# Design review: a minibinder against a Bradyrhizobium CENP-V/GFA domain-containing protein

The binder covers a patch of methionine, leucine and phenylalanine side chains on a CENP-V/GFA domain-containing protein from Bradyrhizobium. Basic residues and a loop near the end of the target chain border this surface.

Target sequence, possibly one domain of the protein: MPEAFRDNEERERFELDVDGPIAFVTYRKTEGAITLVHTEVPPELGGRGIGSKLGRATLDAVRAQGRKLSVECDFIRNFMRKESGYNDLLADGEDADAEPQASYRAGCFCGAVEVEVTGKAMFAGYCHCADCQAWSAAPINAFSLWKSDGVRITRGEAELGTFNKTEHSYRKFCKRCGGHVMTEHPRMRLIDVYANLLKGYQHQPTLHANYASKMVSVRDGLPKYADLPAELGGSGEMLPD

Starting binder, 74 residues: QKKKKLTKEEALEKIKKALGDEYDDYENILAFADVDDDDDDKRFTAKRDGKNYLFIISLDEGKVISEVAAEEFQ

A model of the two together, with the target as the first chain:
Amino acid sequence: MPEAFRDNEERERFELDVDGPIAFVTYRKTEGAITLVHTEVPPELGGRGIGSKLGRATLDAVRAQGRKLSVECDFIRNFMRKESGYNDLLADGEDADAEPQASYRAGCFCGAVEVEVTGKAMFAGYCHCADCQAWSAAPINAFSLWKSDGVRITRGEAELGTFNKTEHSYRKFCKRCGGHVMTEHPRMRLIDVYANLLKGYQHQPTLHANYASKMVSVRDGLPKYADLPAELGGSGEMLPD
Amino acid sequence: QKKKKLTKEEALEKIKKALGDEYDDYENILAFADVDDDDDDKRFTAKRDGKNYLFIISLDEGKVISEVAAEEFQ
Repeated sequence: MPEAFRDNEERERFELDVDGPIAFVTYRKTEGAITLVHTEVPPELGGRGIGSKLGRATLDAVRAQGRKLSVECDFIRNFMRKESGYNDLLADGEDADAEPQASYRAGCFCGAVEVEVTGKAMFAGYCHCADCQAWSAAPINAFSLWKSDGVRITRGEAELGTFNKTEHSYRKFCKRCGGHVMTEHPRMRLIDVYANLLKGYQHQPTLHANYASKMVSVRDGLPKYADLPAELGGSGEMLPD
Repeated sequence: QKKKKLTKEEALEKIKKALGDEYDDYENILAFADVDDDDDDKRFTAKRDGKNYLFIISLDEGKVISEVAAEEFQ
């Protein structure tokens, strides 16, 4: 074989050696299970089908080892989606294929404005900032953050009003009833939608933002950020529950 | 035609290339939750001179296509 595949248990990875450069899949193993974590194909090997060979060899090795498979690695997940015949390896409750994108309707209080939100929320939580308190006359807001291309105005676009506190955030409300709908962040191609407006949507909060400005304490065990997590451009400083 | 999903390490390499010579000016480079989806646009945050910034890179263009100081994101 021009390529050499092996299970490098010392480095906890499957390796495909292509005459020097090594493409690999890292893992975590237990006696009966394996989780595939991360895949790297060196750039000099790109466009040569090495990724597919690595994916096939890795899954064949998992089968030979008799382990149940969990997949955290998107490369392997995508390979399994395209290459039938490996789904039997998955541990109970694992799914190699992504579900079809969910779609939710939301609207203002009077119904003149409607939007459709499709996909998966990138972040969801509660915001305690003073601006949100003042804008919505509420102690906290349940937010969900979505990619802009997943949000479509389906009714009443001419009825939407806009308020900008900054040139990068556009608070949208219905001009007929005053109902708040969403906040657009066009330069980041992101939109915040109030989670309680999304019909049929189960809010799955993972954090509290701007807890330093809180009016109420919420002891729900979720992380409490003084401002924002670092992934959203904040300090990452956390406060007590 | 389906776009290739990235690993976190592949995303960081693309971010490094997109920042070019300015890469060494930034610290705490963190990818958004969408790093592993199949969208061409990848978002990340980074810190420079004590300030946090949010970015979008285009994988197709190999460059930063948008930047916002975190204080302006609100």

The binder lays three strands across target Arg187, Met188, Arg189 and Leu190. The loop before its first strand reaches target Met122, Phe123 and Lys147, and its tail lies against target His168 and His185. Several binder residues also meet the target loop from Ala230 to Gly233.

All structures and effects described here are computed rather than measured. Each mutant is compared with the parent, the best design up to that point, and every substitution is in the binder.

## 1. p.Asp36Asn/p.Asp41Trp

Carrying p.Asp36Asn/p.Asp41Trp, the binder is predicted to hold the target more weakly than the parent does. Asp41, in the binder's first strand, forms a salt bridge with target Arg189, whereas tryptophan only rests against that arginine. Loop position 36 has no steady contact in either form, so the lost charge pair is the likelier cause.

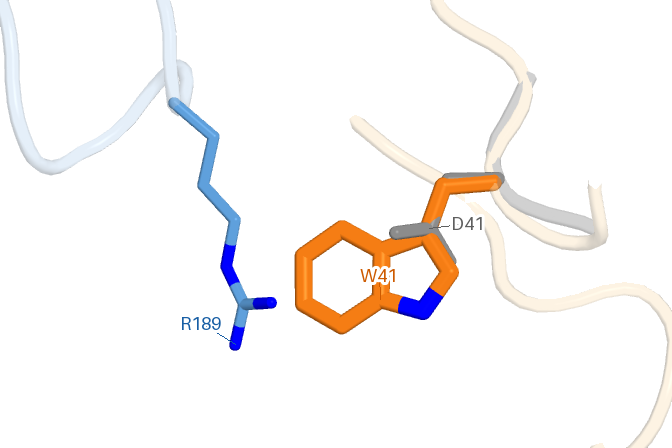
The p.Asp41Trp site with the parent laid onto the mutant's pose, showing the old side chain in gray, the new one in orange and target Arg189 in blue. Only one of the repeated predictions is pictured each time, with dashes for its possible hydrogen bonds; the description keeps to bonds found in a majority of the models.

## 2. p.Asp39Ser/p.Arg43Lys

Given p.Asp39Ser/p.Arg43Lys, the mutant is expected to fall far short of the parent in binding. In the parent, loop residue Asp39 pairs with target Lys147. First-strand Arg43 hydrogen-bonds to the backbone of target Met188 and Arg189 while lying against Met188 and Leu190. The mutant cannot be placed reliably on the target. Lysine keeps the charge but lacks arginine's branched array of hydrogen-bond donors, and serine removes an acid; either could contribute.

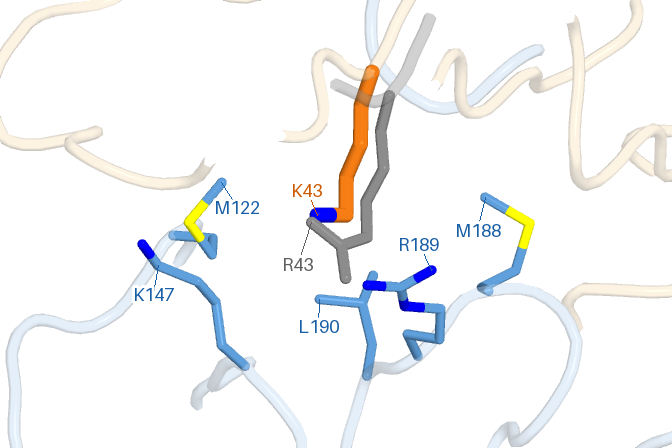
The p.Arg43Lys site with target Met122, Lys147, Met188, Arg189 and Leu190.

## 3. p.Glu9Tyr/p.Thr45Met

The binder is changed by p.Glu9Tyr/p.Thr45Met, and what follows is a large impairment of predicted binding. Its first-strand Thr45 hydrogen-bonds to the backbone of target Ala230 and fits against Glu231, Leu232 and Gly233. Methionine retains only Leu232. The binder shifts, pulling its Leu30, Phe32 and Ala33 away from target Ala230, Glu231 and Phe123, respectively. Helix position 9 makes no lasting contact, which suggests that the trouble is bulk at 45.

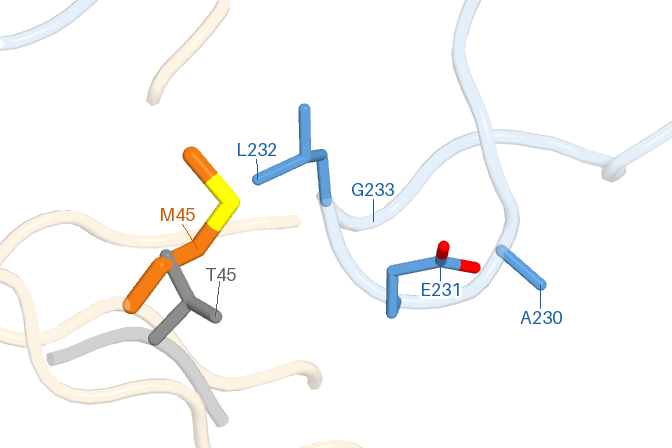
The p.Thr45Met site beside target Ala230, Glu231, Leu232 and Gly233.

## 4. p.Asp34Lys/p.Val68Leu

With p.Asp34Lys/p.Val68Leu, the binder forms a modelled interaction that roughly matches the parent's. Reversing the charge at loop position 34 removes a salt bridge to target Lys147 and contact with Met122, and binder Phe32 loses target Met122 and Glu231. In the third strand, Leu68 keeps valine's contacts with target Arg187 and Met188 and also reaches His168. Gain and loss may cancel, or both may be small. The parent is retained.

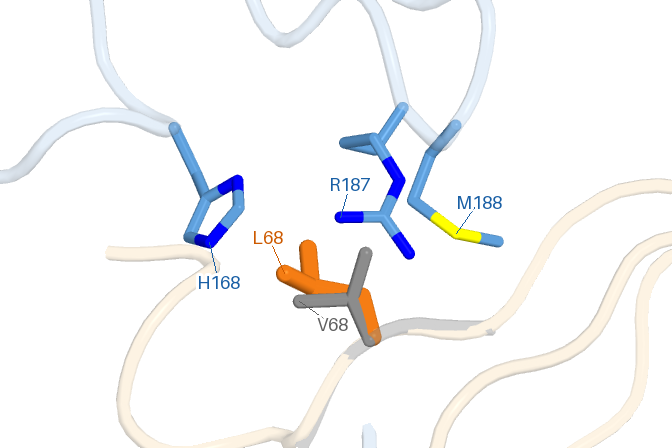
The p.Val68Leu site with target His168, Arg187 and Met188.

## 5. p.Lys5Gln/p.Phe32Tyr

Given p.Lys5Gln/p.Phe32Tyr, the mutant is expected to bind less well than the parent. Binder Phe32 sits among target Met122, Phe123, Leu190, Glu231 and Leu232, and tyrosine keeps all but Leu190. Along the same binder loop, Val35 gains target Met122, but Ala33 and Asp34 lose packing and Asp37 loses its salt bridge to target Lys147. Position 5 has no steady partner, so a hydroxyl in a largely nonpolar site is the more plausible cause.

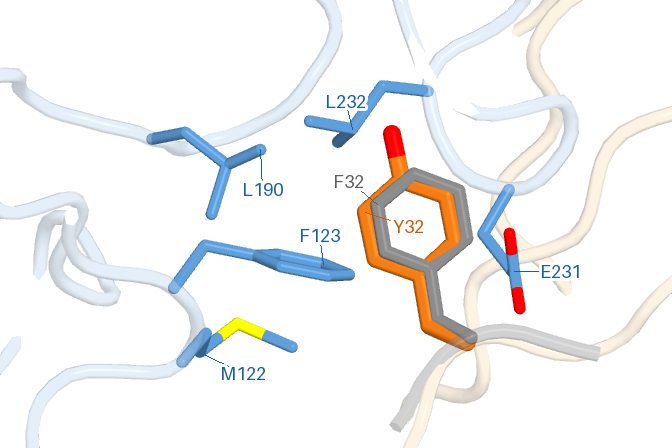
The p.Phe32Tyr site, with the parent laid onto the mutant's pose, among target Met122, Phe123, Leu190, Glu231 and Leu232.

## 6. p.Ala33Leu/p.Thr45Tyr

The substitutions are p.Ala33Leu/p.Thr45Tyr, and computed binding is greatly impaired. Binder Ala33 rests on target Phe123, while leucine only grazes that area. Tyr45 reaches target Leu232 and Gly233 but gives up Ala230 and Glu231, and binder Phe32 and Asp34 both leave target Met122. As with methionine, a large residue at 45 may crowd the target loop, although Leu33 could share the blame.

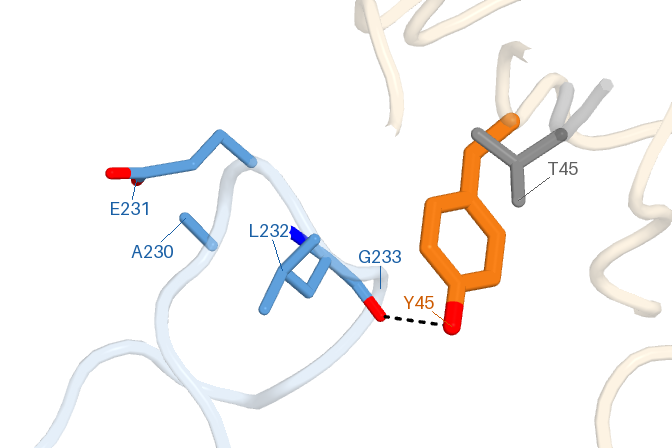
The p.Thr45Tyr site beside target Ala230, Glu231, Leu232 and Gly233.

## 7. p.Glu9Ser/p.Arg43Tyr

Carrying p.Glu9Ser/p.Arg43Tyr, the binder forms a weaker predicted interaction than the parent. Tyr43 preserves the packing against target Met188 and Leu190 and the hydrogen bond to the Met188 backbone, and it adds contact with Met122. However, the bond to the target Arg189 backbone disappears and the binder moves. With position 9 again making no steady contact, arginine's wider hydrogen bonding seems to matter more than extra packing.

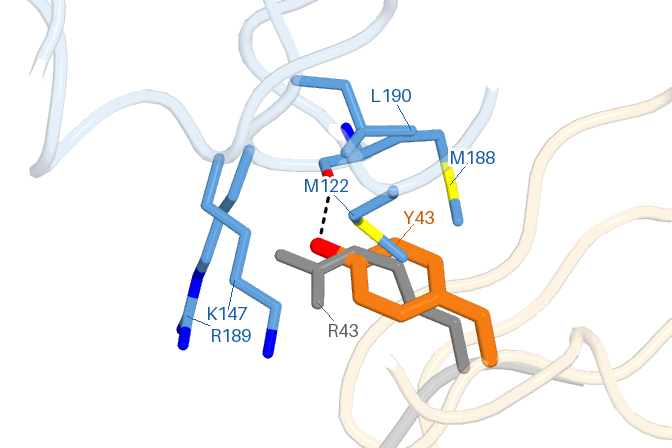
The p.Arg43Tyr site with target Met122, Lys147, Met188, Arg189 and Leu190.

## 8. p.Thr45Ala/p.Phe73Met

Given p.Thr45Ala/p.Phe73Met, the mutant is expected to surpass the parent in binding. Ala45 touches only target Glu231 and cannot make threonine's hydrogen bond. In the tail, Met73 stays against target His185 and Met188 but loses Leu190 and the backbone hydrogen bonds to Ser169 and His185. Binder Ser66 gains a hydrogen bond to target Arg187, while binder Glu72 loses one to target His168.

These changes, mostly losses, do not readily explain the gain. A small residue at 45 or a flexible one at 73 may let the surfaces settle more comfortably. This mutant becomes the parent.

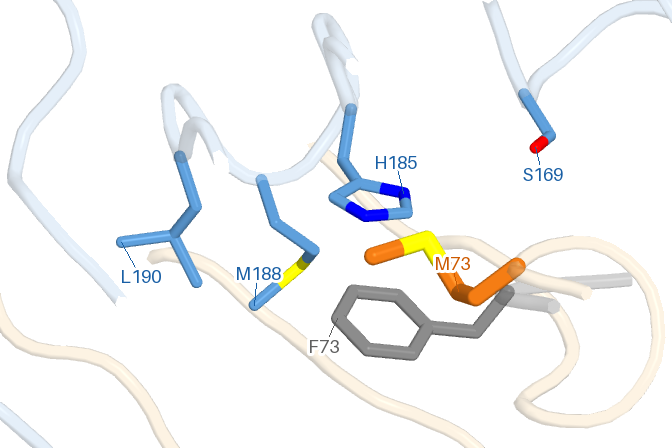
The p.Phe73Met site with target Ser169, His185, Met188 and Leu190.

## 9. p.Phe32Lys/p.Ser66Glu

The binder is changed by p.Phe32Lys/p.Ser66Glu, and a steep fall in predicted binding follows. Phe32 in this parent contacts target Met122, Glu231 and Leu232, whereas lysine meets only Phe123. Third-strand Glu66 replaces serine's hydrogen bonds to target Arg187 with packing and a salt bridge. The binder is displaced, and its Arg43 no longer lies against target Met188. A charge in the nonpolar site at 32 probably costs more than the new ion pair returns.

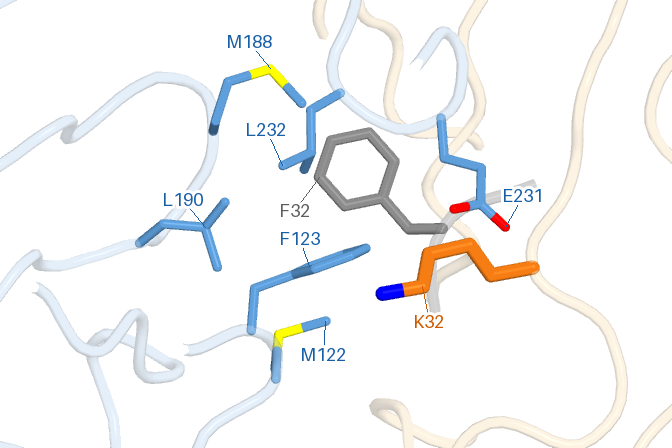
The p.Phe32Lys site among target Met122, Phe123, Met188, Leu190, Glu231 and Leu232.

## 10. p.Leu54Lys/p.Ile56Gln

With p.Leu54Lys/p.Ile56Gln, the modelled interaction is far weaker than the parent's. Both original residues project from the second strand onto target Met188, with Leu54 also touching target Leu232 and Ile56 touching target Arg189. No dependable arrangement emerges for the mutant complex. Charged and polar replacements presumably spoil the hydrophobic centre of the interface, though their separate effects are unknown.

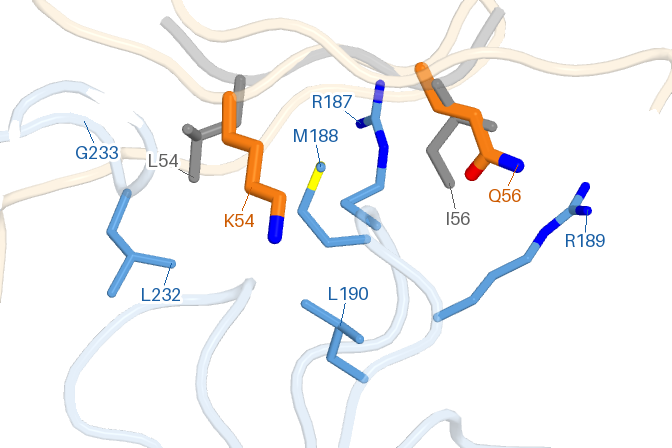
The p.Leu54Lys/p.Ile56Gln mutant laid onto the parent's pose, with target Arg187 to Leu190, Leu232 and Gly233.

## 11. p.Glu67Leu/p.Glu72Leu

Given p.Glu67Leu/p.Glu72Leu, binding is expected to fall well below the parent's. Third-strand Glu67 and tail residue Glu72 use their backbones to hydrogen-bond with target Arg187 and Thr166, respectively, and Glu72 also leans on target His168. The mutant's position on the target is uncertain. Leucine could make the same backbone bonds, so these contacts do not account for so large a loss. Removing negative charge near a basic surface is one possible reason.

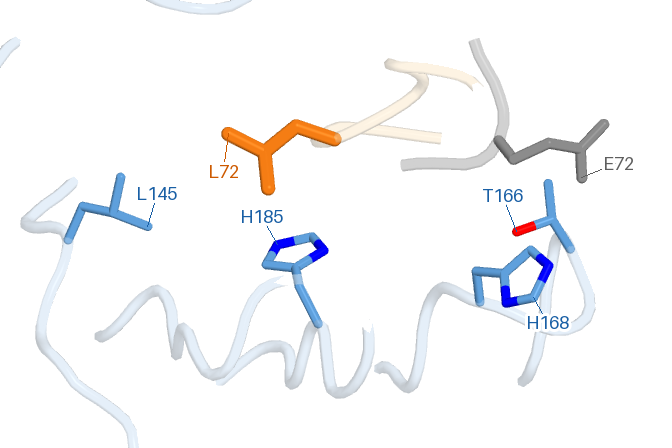
The p.Glu72Leu site, with the mutant laid onto the parent's pose, near target Leu145, Thr166, His168 and His185.

## 12. p.Ala31Leu/p.Phe32Met

The substitutions are p.Ala31Leu/p.Phe32Met, and predicted binding is enhanced. Met32 keeps target Met122 and Leu232 and exchanges Glu231 for Phe123, while position 31 only brushes target Glu231 before and after. The rest of the binder loop engages more closely: Ala33 makes a backbone hydrogen bond to target Glu231, Asp34 pairs with target Lys147, and Val35 meets target Lys120. A flexible nonpolar residue at 32 may allow this fit, but Leu31 could also shape the loop. Both carry forward in the new parent.

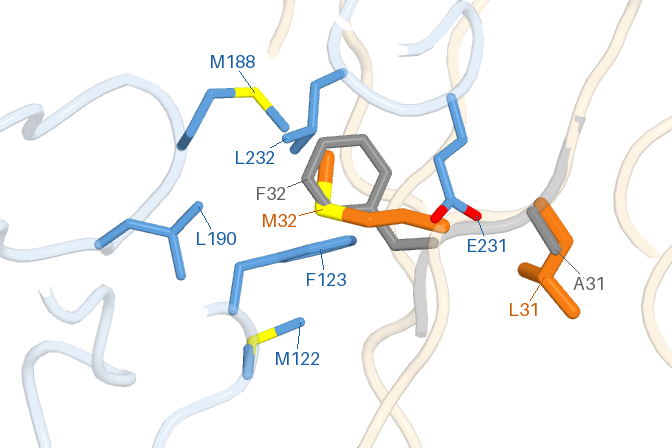
The p.Ala31Leu/p.Phe32Met sites, with the preceding parent laid onto the mutant's pose, near target Met122, Phe123, Glu231 and Leu232.

## 13. p.Phe55Leu/p.Glu61Lys

Carrying p.Phe55Leu/p.Glu61Lys, the binder has a weaker computed interaction than the parent. Second-strand position 55 only skims target Met188 with either side chain, and loop position 61 has no steady partner. Binder Ala33 trades its hydrogen bond to target Glu231 for contact with Phe123, and binder Asp37 replaces Asp39 at target Lys147. The contacts offer no clear cause; an indirect effect through the fold or overall charge is possible.

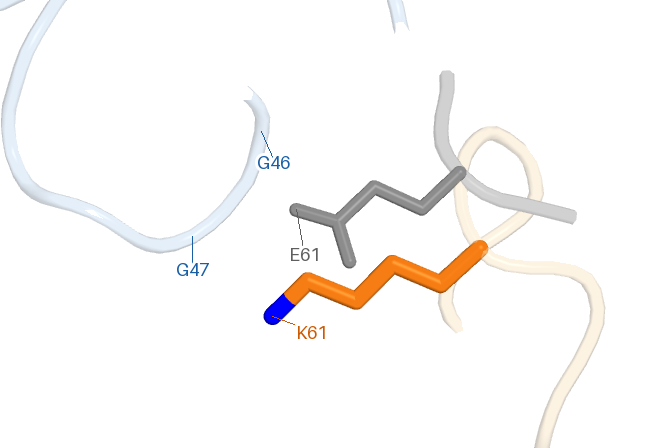
The p.Glu61Lys site, with the parent laid onto the mutant's pose, and target Gly46 and Gly47.

## 14. p.Asp60Leu/p.Ile65Tyr

Given p.Asp60Leu/p.Ile65Tyr, the mutant is expected to trail the parent by a wide margin. Third-strand Ile65 scarcely reaches target Arg189, whereas tyrosine hydrogen-bonds to it. Loop position 60 makes no lasting contact either way, and binder Asn52 loses its hydrogen bond to the target Gly233 backbone. This modest exchange leaves the size of the drop unexplained.

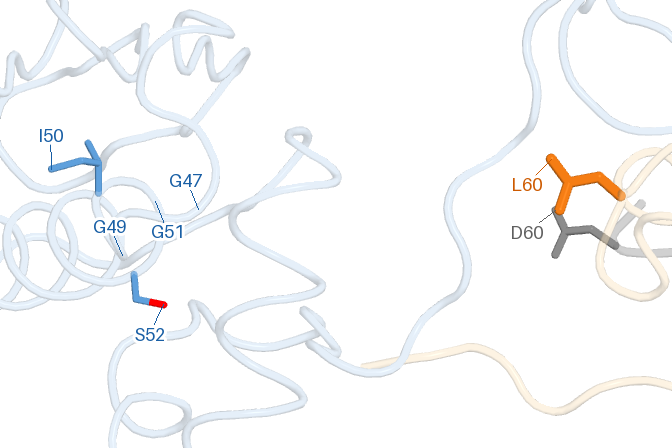
The p.Asp60Leu site with target Gly47, Gly49, Ile50, Gly51 and Ser52.

## 15. p.Asp36Glu/p.Asn52Lys

The binder is changed by p.Asp36Glu/p.Asn52Lys, and modelled binding is impaired. Second-strand Asn52 sits against target Gly233 and hydrogen-bonds to its backbone, while lysine simply touches Gly234. Glu36 loses aspartate's marginal approach to target Arg81 and Lys147. Binder Asp38 gains a backbone hydrogen bond to target Asn78, but the links from binder Ala33 to target Glu231 and from binder Asp34 to target Lys147 break. A short amide probably suits the exposed glycine backbone better, though the change at 36 may also unsettle its loop.

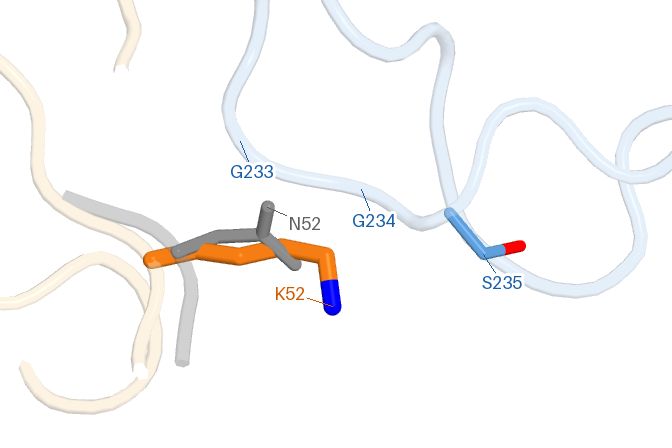
The p.Asn52Lys site beside target Gly233, Gly234 and Ser235.

## 16. p.Ile56Ser/p.Glu67Asp

With p.Ile56Ser/p.Glu67Asp, the predicted interaction is much weaker than the parent's. Serine gives up isoleucine's close fit against target Met188 and Arg189, while Asp67 preserves the backbone hydrogen bond to target Arg187. Binder Met32 leaves target Met122 and Phe123, and binder Val68 leaves target Met188. New contacts with target Lys147 and Arg187 do not compensate. Lost hydrophobic bulk at 56 is the likely cause, consistent with mutant 10, although mutant 11 leaves open a role for Glu67.

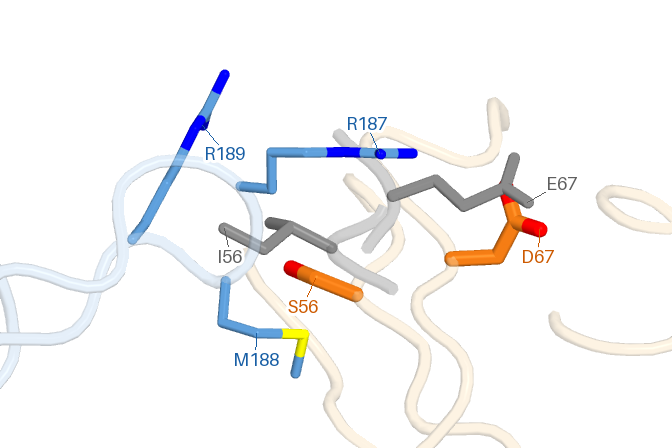
The p.Ile56Ser/p.Glu67Asp sites with target Arg187, Met188 and Arg189.

## The resulting design and what the target wants

The best design is mutant 12, which carries p.Ala31Leu/p.Phe32Met/p.Thr45Ala/p.Phe73Met relative to the start. It is predicted to bind far better than the starting binder, and its interface is modelled with confidence.

Final sequence: QKKKKLTKEEALEKIKKALGDEYDDYENILLMADVDDDDDDKRFAAKRDGKNYLFIISLDEGKVISEVAAEEMQ

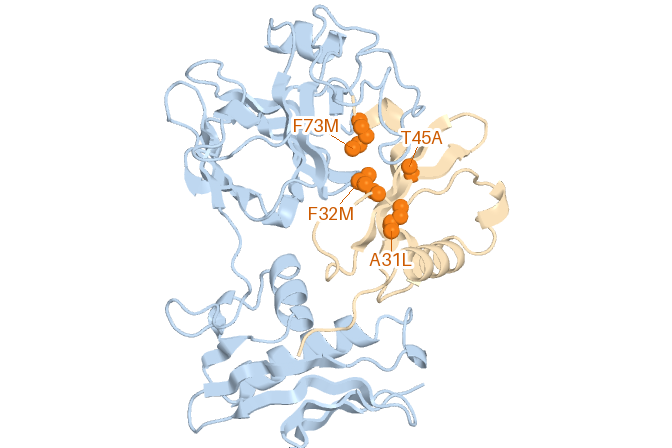
The whole final complex, with the target in pale blue, the binder in pale orange and the side chains that differ from the start as orange spheres.

Because every substitution comes paired with another, preferences at single positions are inferences. The predictions favor a hydrophobic centre over target Met188, supplied by binder Leu54, Ile56, Val68 and Met73, with leucine apparently tolerated at 68. They favor a nonpolar side chain at binder position 32, facing target Met122, Phe123 and Leu232, where methionine appears in the best design. Against the target loop from Ala230 to Gly233, they favor a small residue at binder position 45 and a short hydrogen-bonding one at 52.

Around this centre, the favored design keeps Arg43 for the backbone of target Met188 and Arg189, Asp41 for the charge of target Arg189, and an acidic loop near target Lys147. It also retains Glu67 and Glu72, though the role of their side chains is less clear. The changes to avoid, by these predictions, are bulk at binder position 45, polar or charged groups at 32, 54 and 56, and replacement of Arg43.